The target is a BrnT family toxin.

Target sequence: MDFEWDNDKQESNLQKHGVDFLDAVRIFSNPVLEWVDNRKDYGEKRIMTIGYDDENYFIVVSTWRGKNRRVISAWKAGTDEKEKYHQYFS

Starting binder sequence: MKFSLVEVAEIELRAALRRMDPARPIYRLGRRLEYLRARTDDPATKASAARLIEIAKSGLREFKKKYPKKYKKGIAEGKAIEAEHARQ

Here is the predicted structure of the unmutated complex.
């Protein structure tokens, strides 16, 4: 799996959420839970992913560009999202 | 910008090897690399993951030699995190 993103999106996400995309994509080296982001009509299919790395749970919003996963935003998962992850894998 | 999972892991490993107390982060990264190697069907990814795992093991051996108490504590912490996630 390959990832891509725009530098301006990474900088904006870091300022807004305090999360570097390089850190967030580490979750894809562990089991992840994914679903379609239906919060609004984005004009493209967006996928929400929750997973974990060594110390953190992250939410990653992405879309596919061929074989590349294009990262759009990422943030630390809240309590409700972590609970969803744990319930699915229980 | 474009990155593969193994390129992301290599960046993480090199940063972890420079830390004063690297045992927990390198142990955890090694486990994530084992997971990636087991699940990928791409031979190049398997080979790269295997090479990074050996670098991680070598770094852990060197740290254990210099700081055996910190090594033991860091490995125990890493195993505890792994066990917590495995209950899921």
């Amino acid at each position: 799996m390959d990832f891509e993103w725009d530098n301006d999106k990474q900088e904006s996400n870091l300022q807004k959420h305090g999360v570097d995309f390089l850190d967030a994509v580490r979750i894809f080296s562990n089991p992840v839970l994914e679903w379609v982001d239906n919060r609004k009509d984005y004009g493209e299919k967006r996928i929400m992913t929750i997973g974990y790395d060594d110390e953190n749970y992250f939410i990653v919003v992405s879309t596919w560009r061929g074989k590349n996963r294009r990262v759009i935003s990422a943030w630390k998962a809240g309590t409700d999202e972590k609970e969803k992850y744990h319930q699915y894998f229980s | 910008m474009k990155f593969s999972l193994v390129e992301v892991a290599e960046i993480e490993l090199r940063a972890a090897l420079r830390r004063m107390d690297p045992a927990r982060p390198i142990y955890r990264l090694g486990r994530r690399l084992e997971y990636l190697r087991a699940r990928t069907d791409d031979p190049a990814t398997k080979a790269s993951a295997a090479r990074l795992i050996e670098i991680a093991k070598s770094g852990l051996r060197e740290f254990k030699k210099k700081y055996p108490k910190k090594y033991k504590k860091g490995i125990a912490e890493g195993k505890a995190i792994e066990a917590e996630h495995a209950r899921q």

No experiment stands behind the structures or binding outcomes given here; all are computed predictions.

## Mutant 1: E12H

For E12H, the predicted outcome is essentially no change in affinity. Glu12, in the binder's first helix, forms a salt bridge with target Arg26. Histidine gives up that bridge but still lies against Arg26, touches target Leu22 and hydrogen-bonds to target Asp23, which may compensate. The starting design remains the parent sequence, the best so far and the base for the next edit.

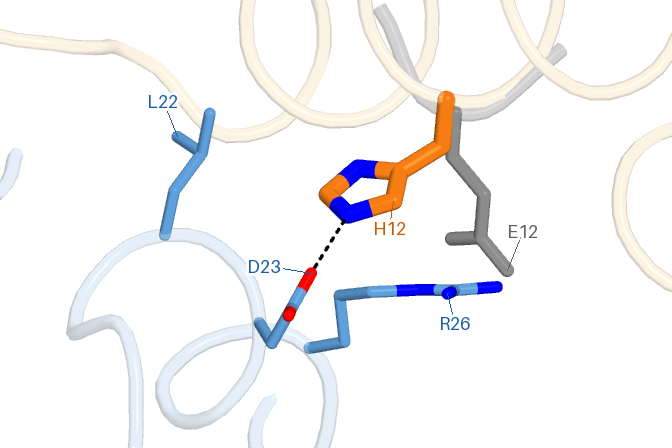
E12H beside target Leu22, Asp23 and Arg26, with the old side chain gray, the new one orange and target residues blue. In every panel, a dashed line is a polar contact in that particular model; some don't hold up in repeat predictions, and the text doesn't count them.

## Mutant 2: F3Y

Predicted affinity for the F3Y mutant stays about the same. In the binder's strand, Phe3 pairs backbone to backbone with the target's own Phe3 and rests its ring on target Trp5 and Leu22. Tyrosine does likewise, with no new contact for its hydroxyl, and is not kept.

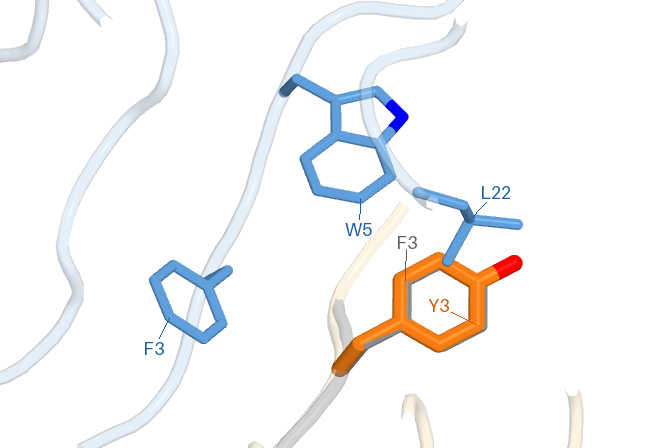
F3Y with target Phe3, Trp5 and Leu22.

## Mutant 3: E12T

Carrying E12T, the binder is predicted to bind worse than the parent sequence. The mutant cannot be placed reliably on the target, so its contacts are unknown. Threonine is short and branched, and plausibly cannot reach target Arg26 as glutamate and histidine do.

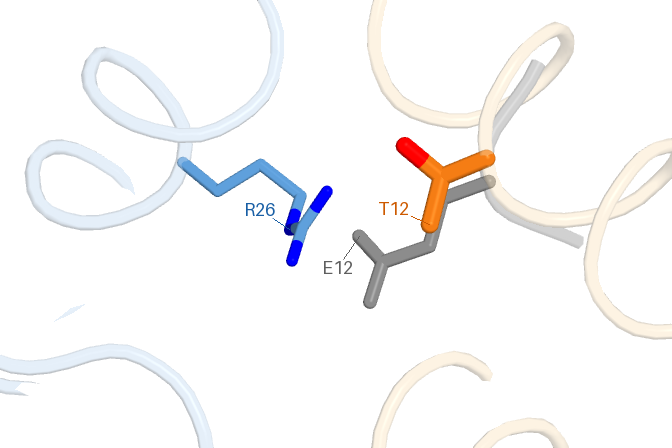
E12T near target Arg26.

## Mutant 4: R28T

R28T is worth a look, because it improves predicted binding. Arg28, in the binder's second helix, forms a salt bridge with target Asp54. Threonine stays against Asp54 and hydrogen-bonds to it instead, while binder Arg24 gains contact with the same aspartate. A compact polar residue may leave its neighbors more room. R28T enters the parent sequence.

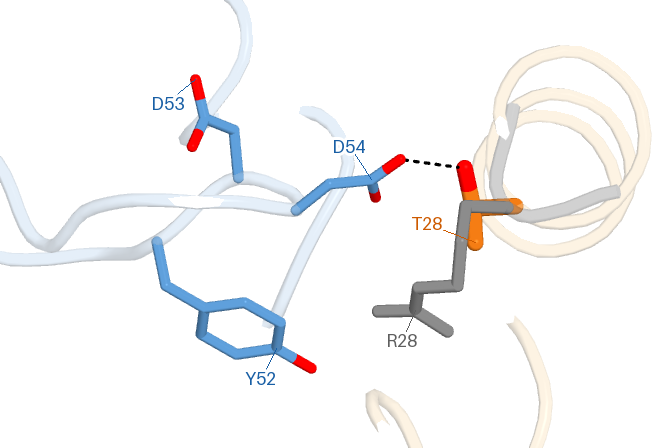
R28T with target Tyr52, Asp53 and Asp54.

## Mutant 5: E12I

With E12I, the direction of predicted binding is steeply downward. No trustworthy bound arrangement emerges, so there are no new contacts to compare. Isoleucine offers target Arg26 neither a charge nor a side-chain hydrogen bond, a likely handicap where glutamate makes a salt bridge.

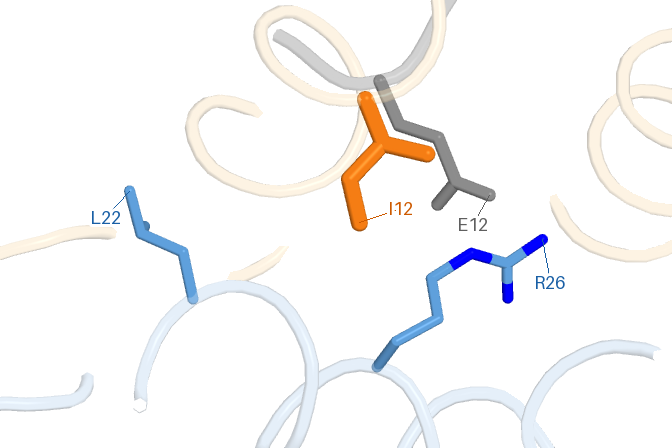
E12I near target Leu22 and Arg26.

## Mutant 6: E12N

For E12N, the predicted outcome is a large loss of affinity. Again the binder's placement is uncertain. Asparagine is polar but neutral and shorter than glutamate, which suggests that polarity alone is not enough opposite target Arg26.

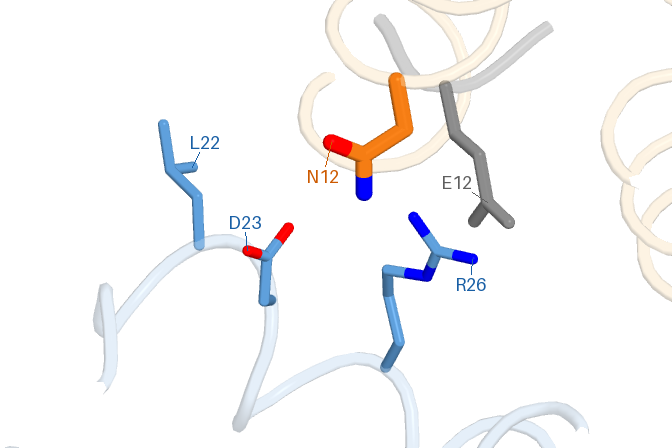
E12N with target Leu22, Asp23 and Arg26.

## Mutant 7: Y35V

Predicted affinity for the Y35V mutant goes down. Tyr35, in the binder's second helix, lies across target Ser29, Asn30 and Pro31, where a helix runs into a loop. Valine makes no lasting contact, probably because it is too short. Binder Arg32 gains salt bridges to target Asp53 and Asp54, apparently without repaying the loss.

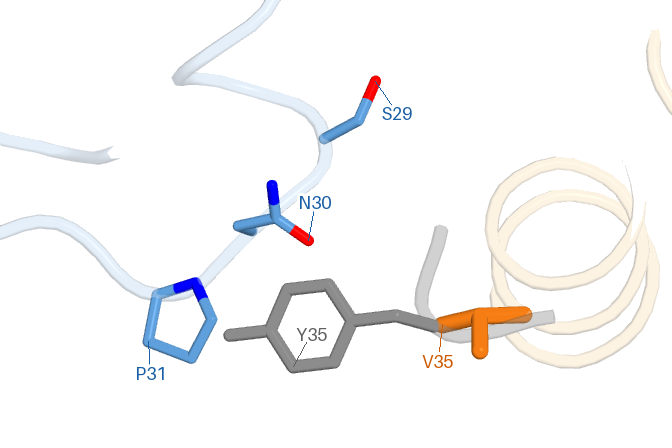
Y35V beside target Ser29, Asn30 and Pro31.

## Mutant 8: L5F

Carrying L5F, the binder is expected to bind less well than the parent sequence. Leu5, in the binder's first helix, nestles against target Phe3 and Phe28 and makes a backbone hydrogen bond to target Met1. Phenylalanine keeps all this and adds target Ser29, so the contacts do not explain the decline. The rigid ring may simply fit less comfortably.

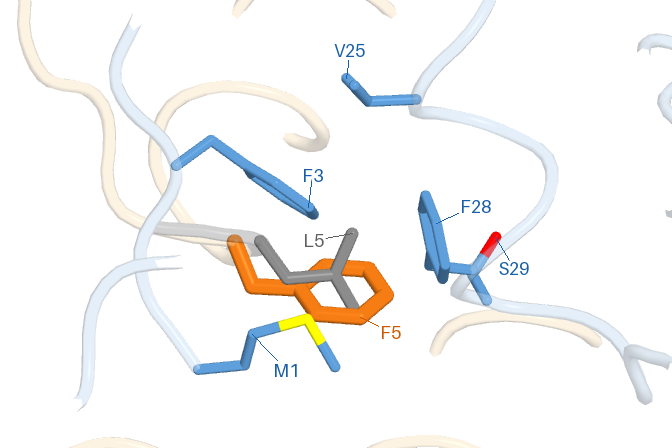
L5F among target Met1, Phe3, Val25, Phe28 and Ser29.

## Mutant 9: F3W

F3W is worth a look, because it impairs predicted binding. Tryptophan preserves the strand pairing and the contacts with target Trp5 and Leu22, leaving no obvious local cause. Its double ring may be too bulky for a site that accepts a single ring.

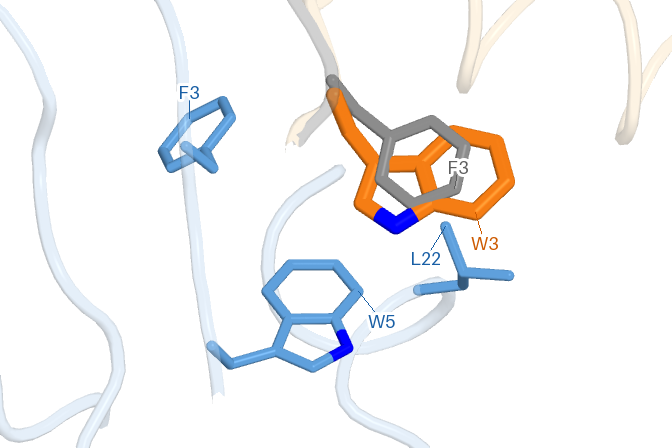
F3W with target Phe3, Trp5 and Leu22.

## Mutant 10: A9L

With A9L, the direction of predicted binding is steeply upward. Ala9, in the binder's first helix, has no consistent contact with the target, whereas leucine reaches target Ser29. The longer nonpolar side chain probably fills a gap and buries more surface. Elsewhere, target Asp54 gains a salt bridge with binder Arg32 and loses its packing against binder Arg24. A9L joins R28T in the parent sequence.

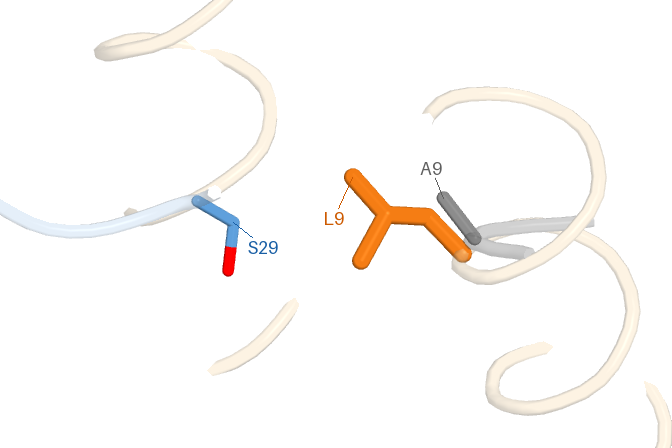
A9L beside target Ser29.

## Mutant 11: F3Y

For F3Y on the A9L+R28T parent sequence, the predicted outcome is no real change in affinity. Tyrosine again reproduces phenylalanine's backbone pairing and its contacts with target Trp5 and Leu22. The binder keeps Phe3.

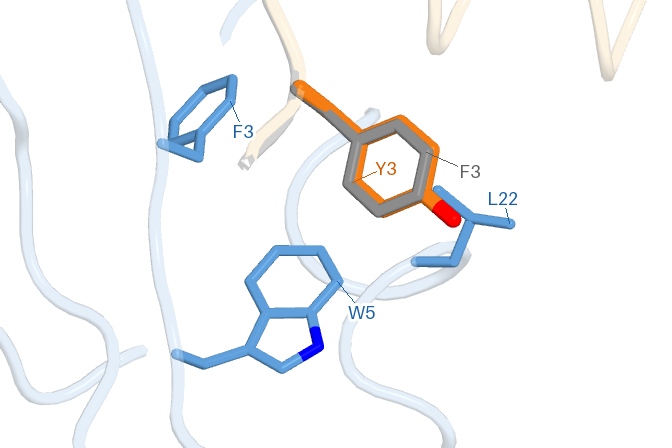
F3Y next to target Phe3, Trp5 and Leu22.

## Mutant 12: H85F

Predicted affinity for the H85F mutant goes up. His85, in the binder's fourth helix, touches target Tyr52 and Tyr57 and hydrogen-bonds to the latter. Phenylalanine leaves Tyr57, keeps Tyr52 and adds target Asn30, Pro31 and Tyr85. A nonpolar ring among proline and aromatic side chains seems to be worth more than the lost hydrogen bond. H85F is carried forward.

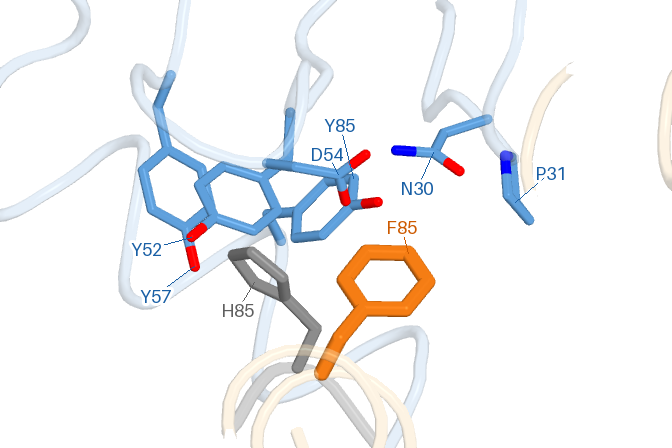
H85F among target Asn30, Pro31, Tyr52, Asp54, Tyr57 and Tyr85.

## Mutant 13: F3M

Carrying F3M, the binder is predicted to bind much like the parent sequence, now A9L+R28T+H85F. Methionine holds the strand pairing and the contact with target Leu22 but loses target Trp5. An aromatic ring therefore appears dispensable here, though the edit is not adopted.

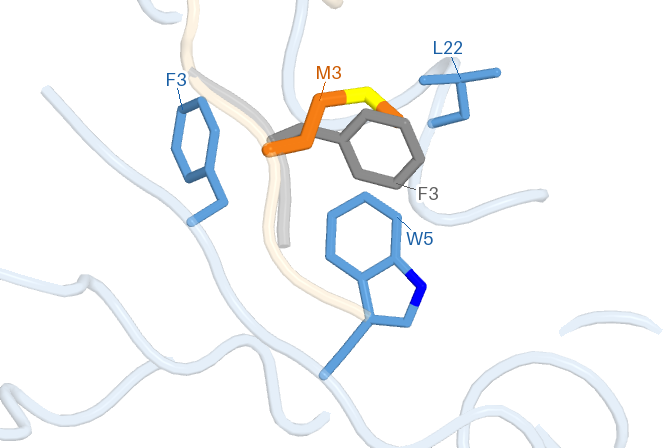
F3M with target Phe3, Trp5 and Leu22.

## Mutant 14: F3Y

F3Y is worth another look, because it hardly moves predicted binding in this parent sequence either. The contacts with target Phe3, Trp5 and Leu22 persist, and the hydroxyl seems to be tolerated without contributing. The parent sequence is unchanged.

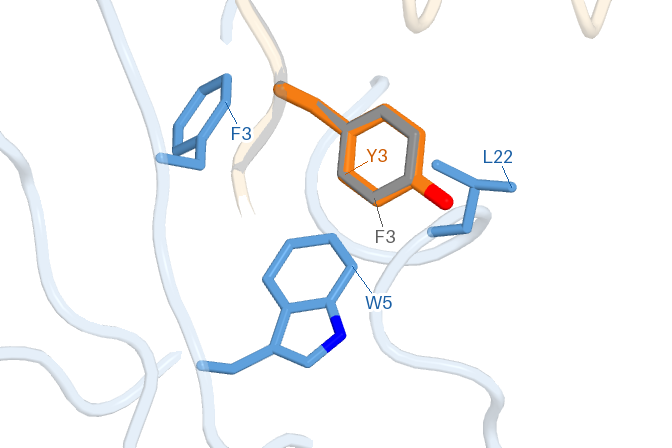
F3Y alongside target Phe3, Trp5 and Leu22.

## Mutant 15: S4F

With S4F, the direction of predicted binding is sharply downward. Ser4, in the binder's strand, only grazes target Met1, Asp2 and Phe3. Phenylalanine presses against Asp2, while binder Val8 loses target Phe3 and binder Phe85 loses target Pro31. A large nonpolar ring is a poor partner for a carboxylate, and it may also nudge the binder out of position.

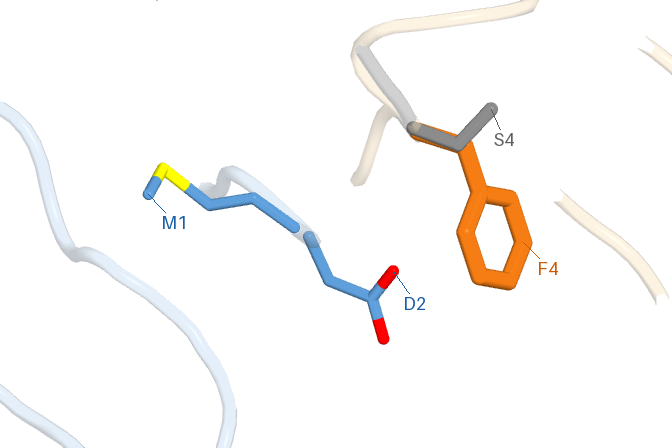
S4F beside target Met1 and Asp2.

## Mutant 16: Y35F

For Y35F, the predicted outcome is little or no change in affinity. Phenylalanine only brushes target Ser29, Asn30 and Pro31, where tyrosine sits more firmly. Set beside Y35V, this suggests that the ring matters more than its hydroxyl. The binder keeps Tyr35.

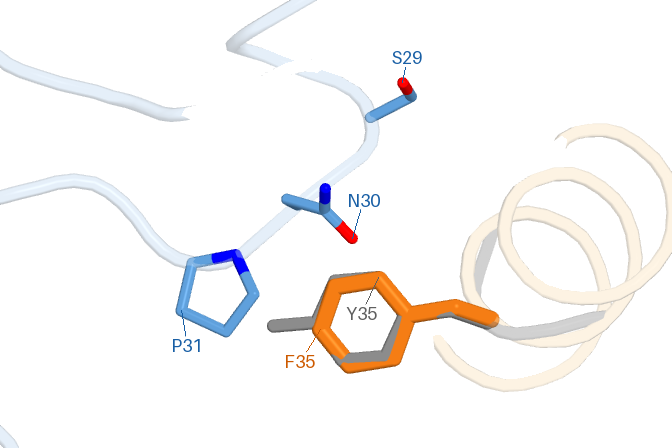
Y35F with target Ser29, Asn30 and Pro31.

## Mutant 17: E12W

Predicted affinity for the E12W mutant goes far down. Tryptophan covers target Leu22, Asp23 and Arg26 and hydrogen-bonds to the Leu22 backbone, but the salt bridge is gone. Binder Arg32 also loses its hydrogen bonds to target Ser29 and Asp53, gaining one to Asn30. Since histidine manages without the bridge in the starting design, bulk probably contributes to the penalty.

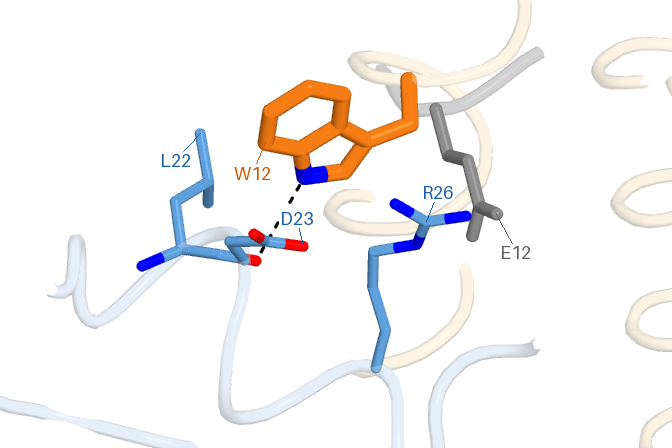
E12W against target Leu22, Asp23 and Arg26.

## Mutant 18: R32D

Carrying R32D, the binder is predicted to bind far worse than the parent sequence. Arg32, in the binder's second helix, hydrogen-bonds to target Ser29 and the Asp53 backbone and forms a salt bridge with target Asp54. Aspartate bonds to target Arg26, Ser29 and Asn30 but abandons the acidic pair, and binder Leu9 loses target Ser29. Shortening the side chain and reversing its charge likely unsettles both helices at the interface.

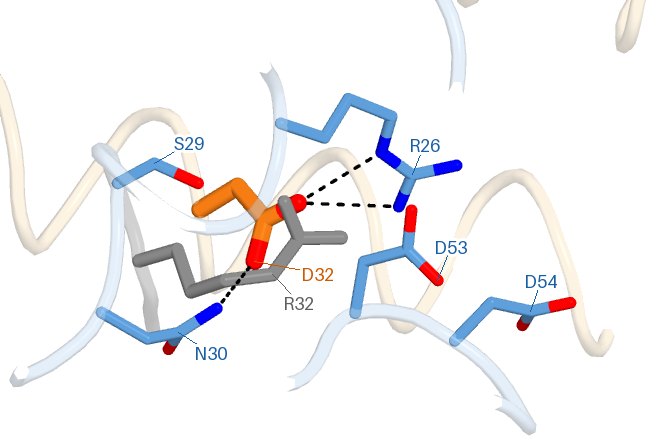
R32D among target Arg26, Ser29, Asn30, Asp53 and Asp54.

## The resulting design

The best design overall is mutant 12, A9L+R28T+H85F. It is predicted to bind far better than the start, and its interface is modelled with confidence.

Final binder sequence: MKFSLVEVLEIELRAALRRMDPARPIYTLGRRLEYLRARTDDPATKASAARLIEIAKSGLREFKKKYPKKYKKGIAEGKAIEAEFARQ

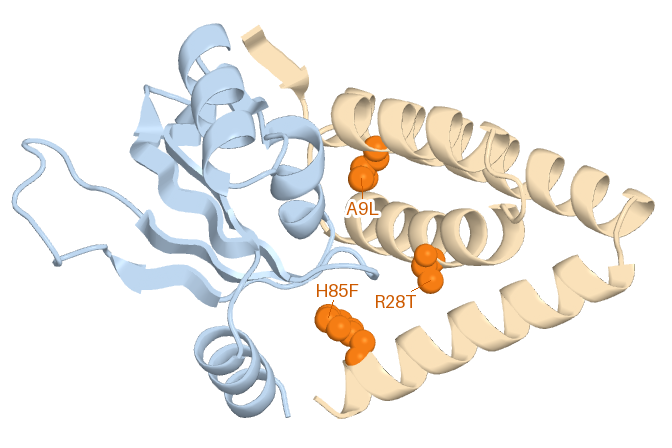
The whole final complex, with the target pale blue, the binder pale orange and side chains that differ from the start as orange spheres.

## What this target wants

The predictions favor a binder strand that pairs with the target's N-terminal backbone. Binder position 3 accepts phenylalanine, tyrosine or methionine, and position 4 does better with serine than with a bulky ring. In the first helix, they favor leucine at 5 against target Phe3 and Phe28, leucine at 9 against target Ser29, and glutamate at 12 facing target Arg26, with histidine the only tolerated substitute among those tried.

Further along the binder, they favor threonine at 28 and arginine at 32 beside the target's acidic loop, an aromatic ring at 35, and phenylalanine at 85 against target Pro31, Tyr52 and Tyr85.

They disfavor tryptophan at binder positions 3 and 12, phenylalanine at 4 and 5, short or branched residues at 12, valine at 35 and aspartate at 32. Added nonpolar bulk seems to help only where there is room and a suitable surface, and more contacts alone do not ensure better predicted binding.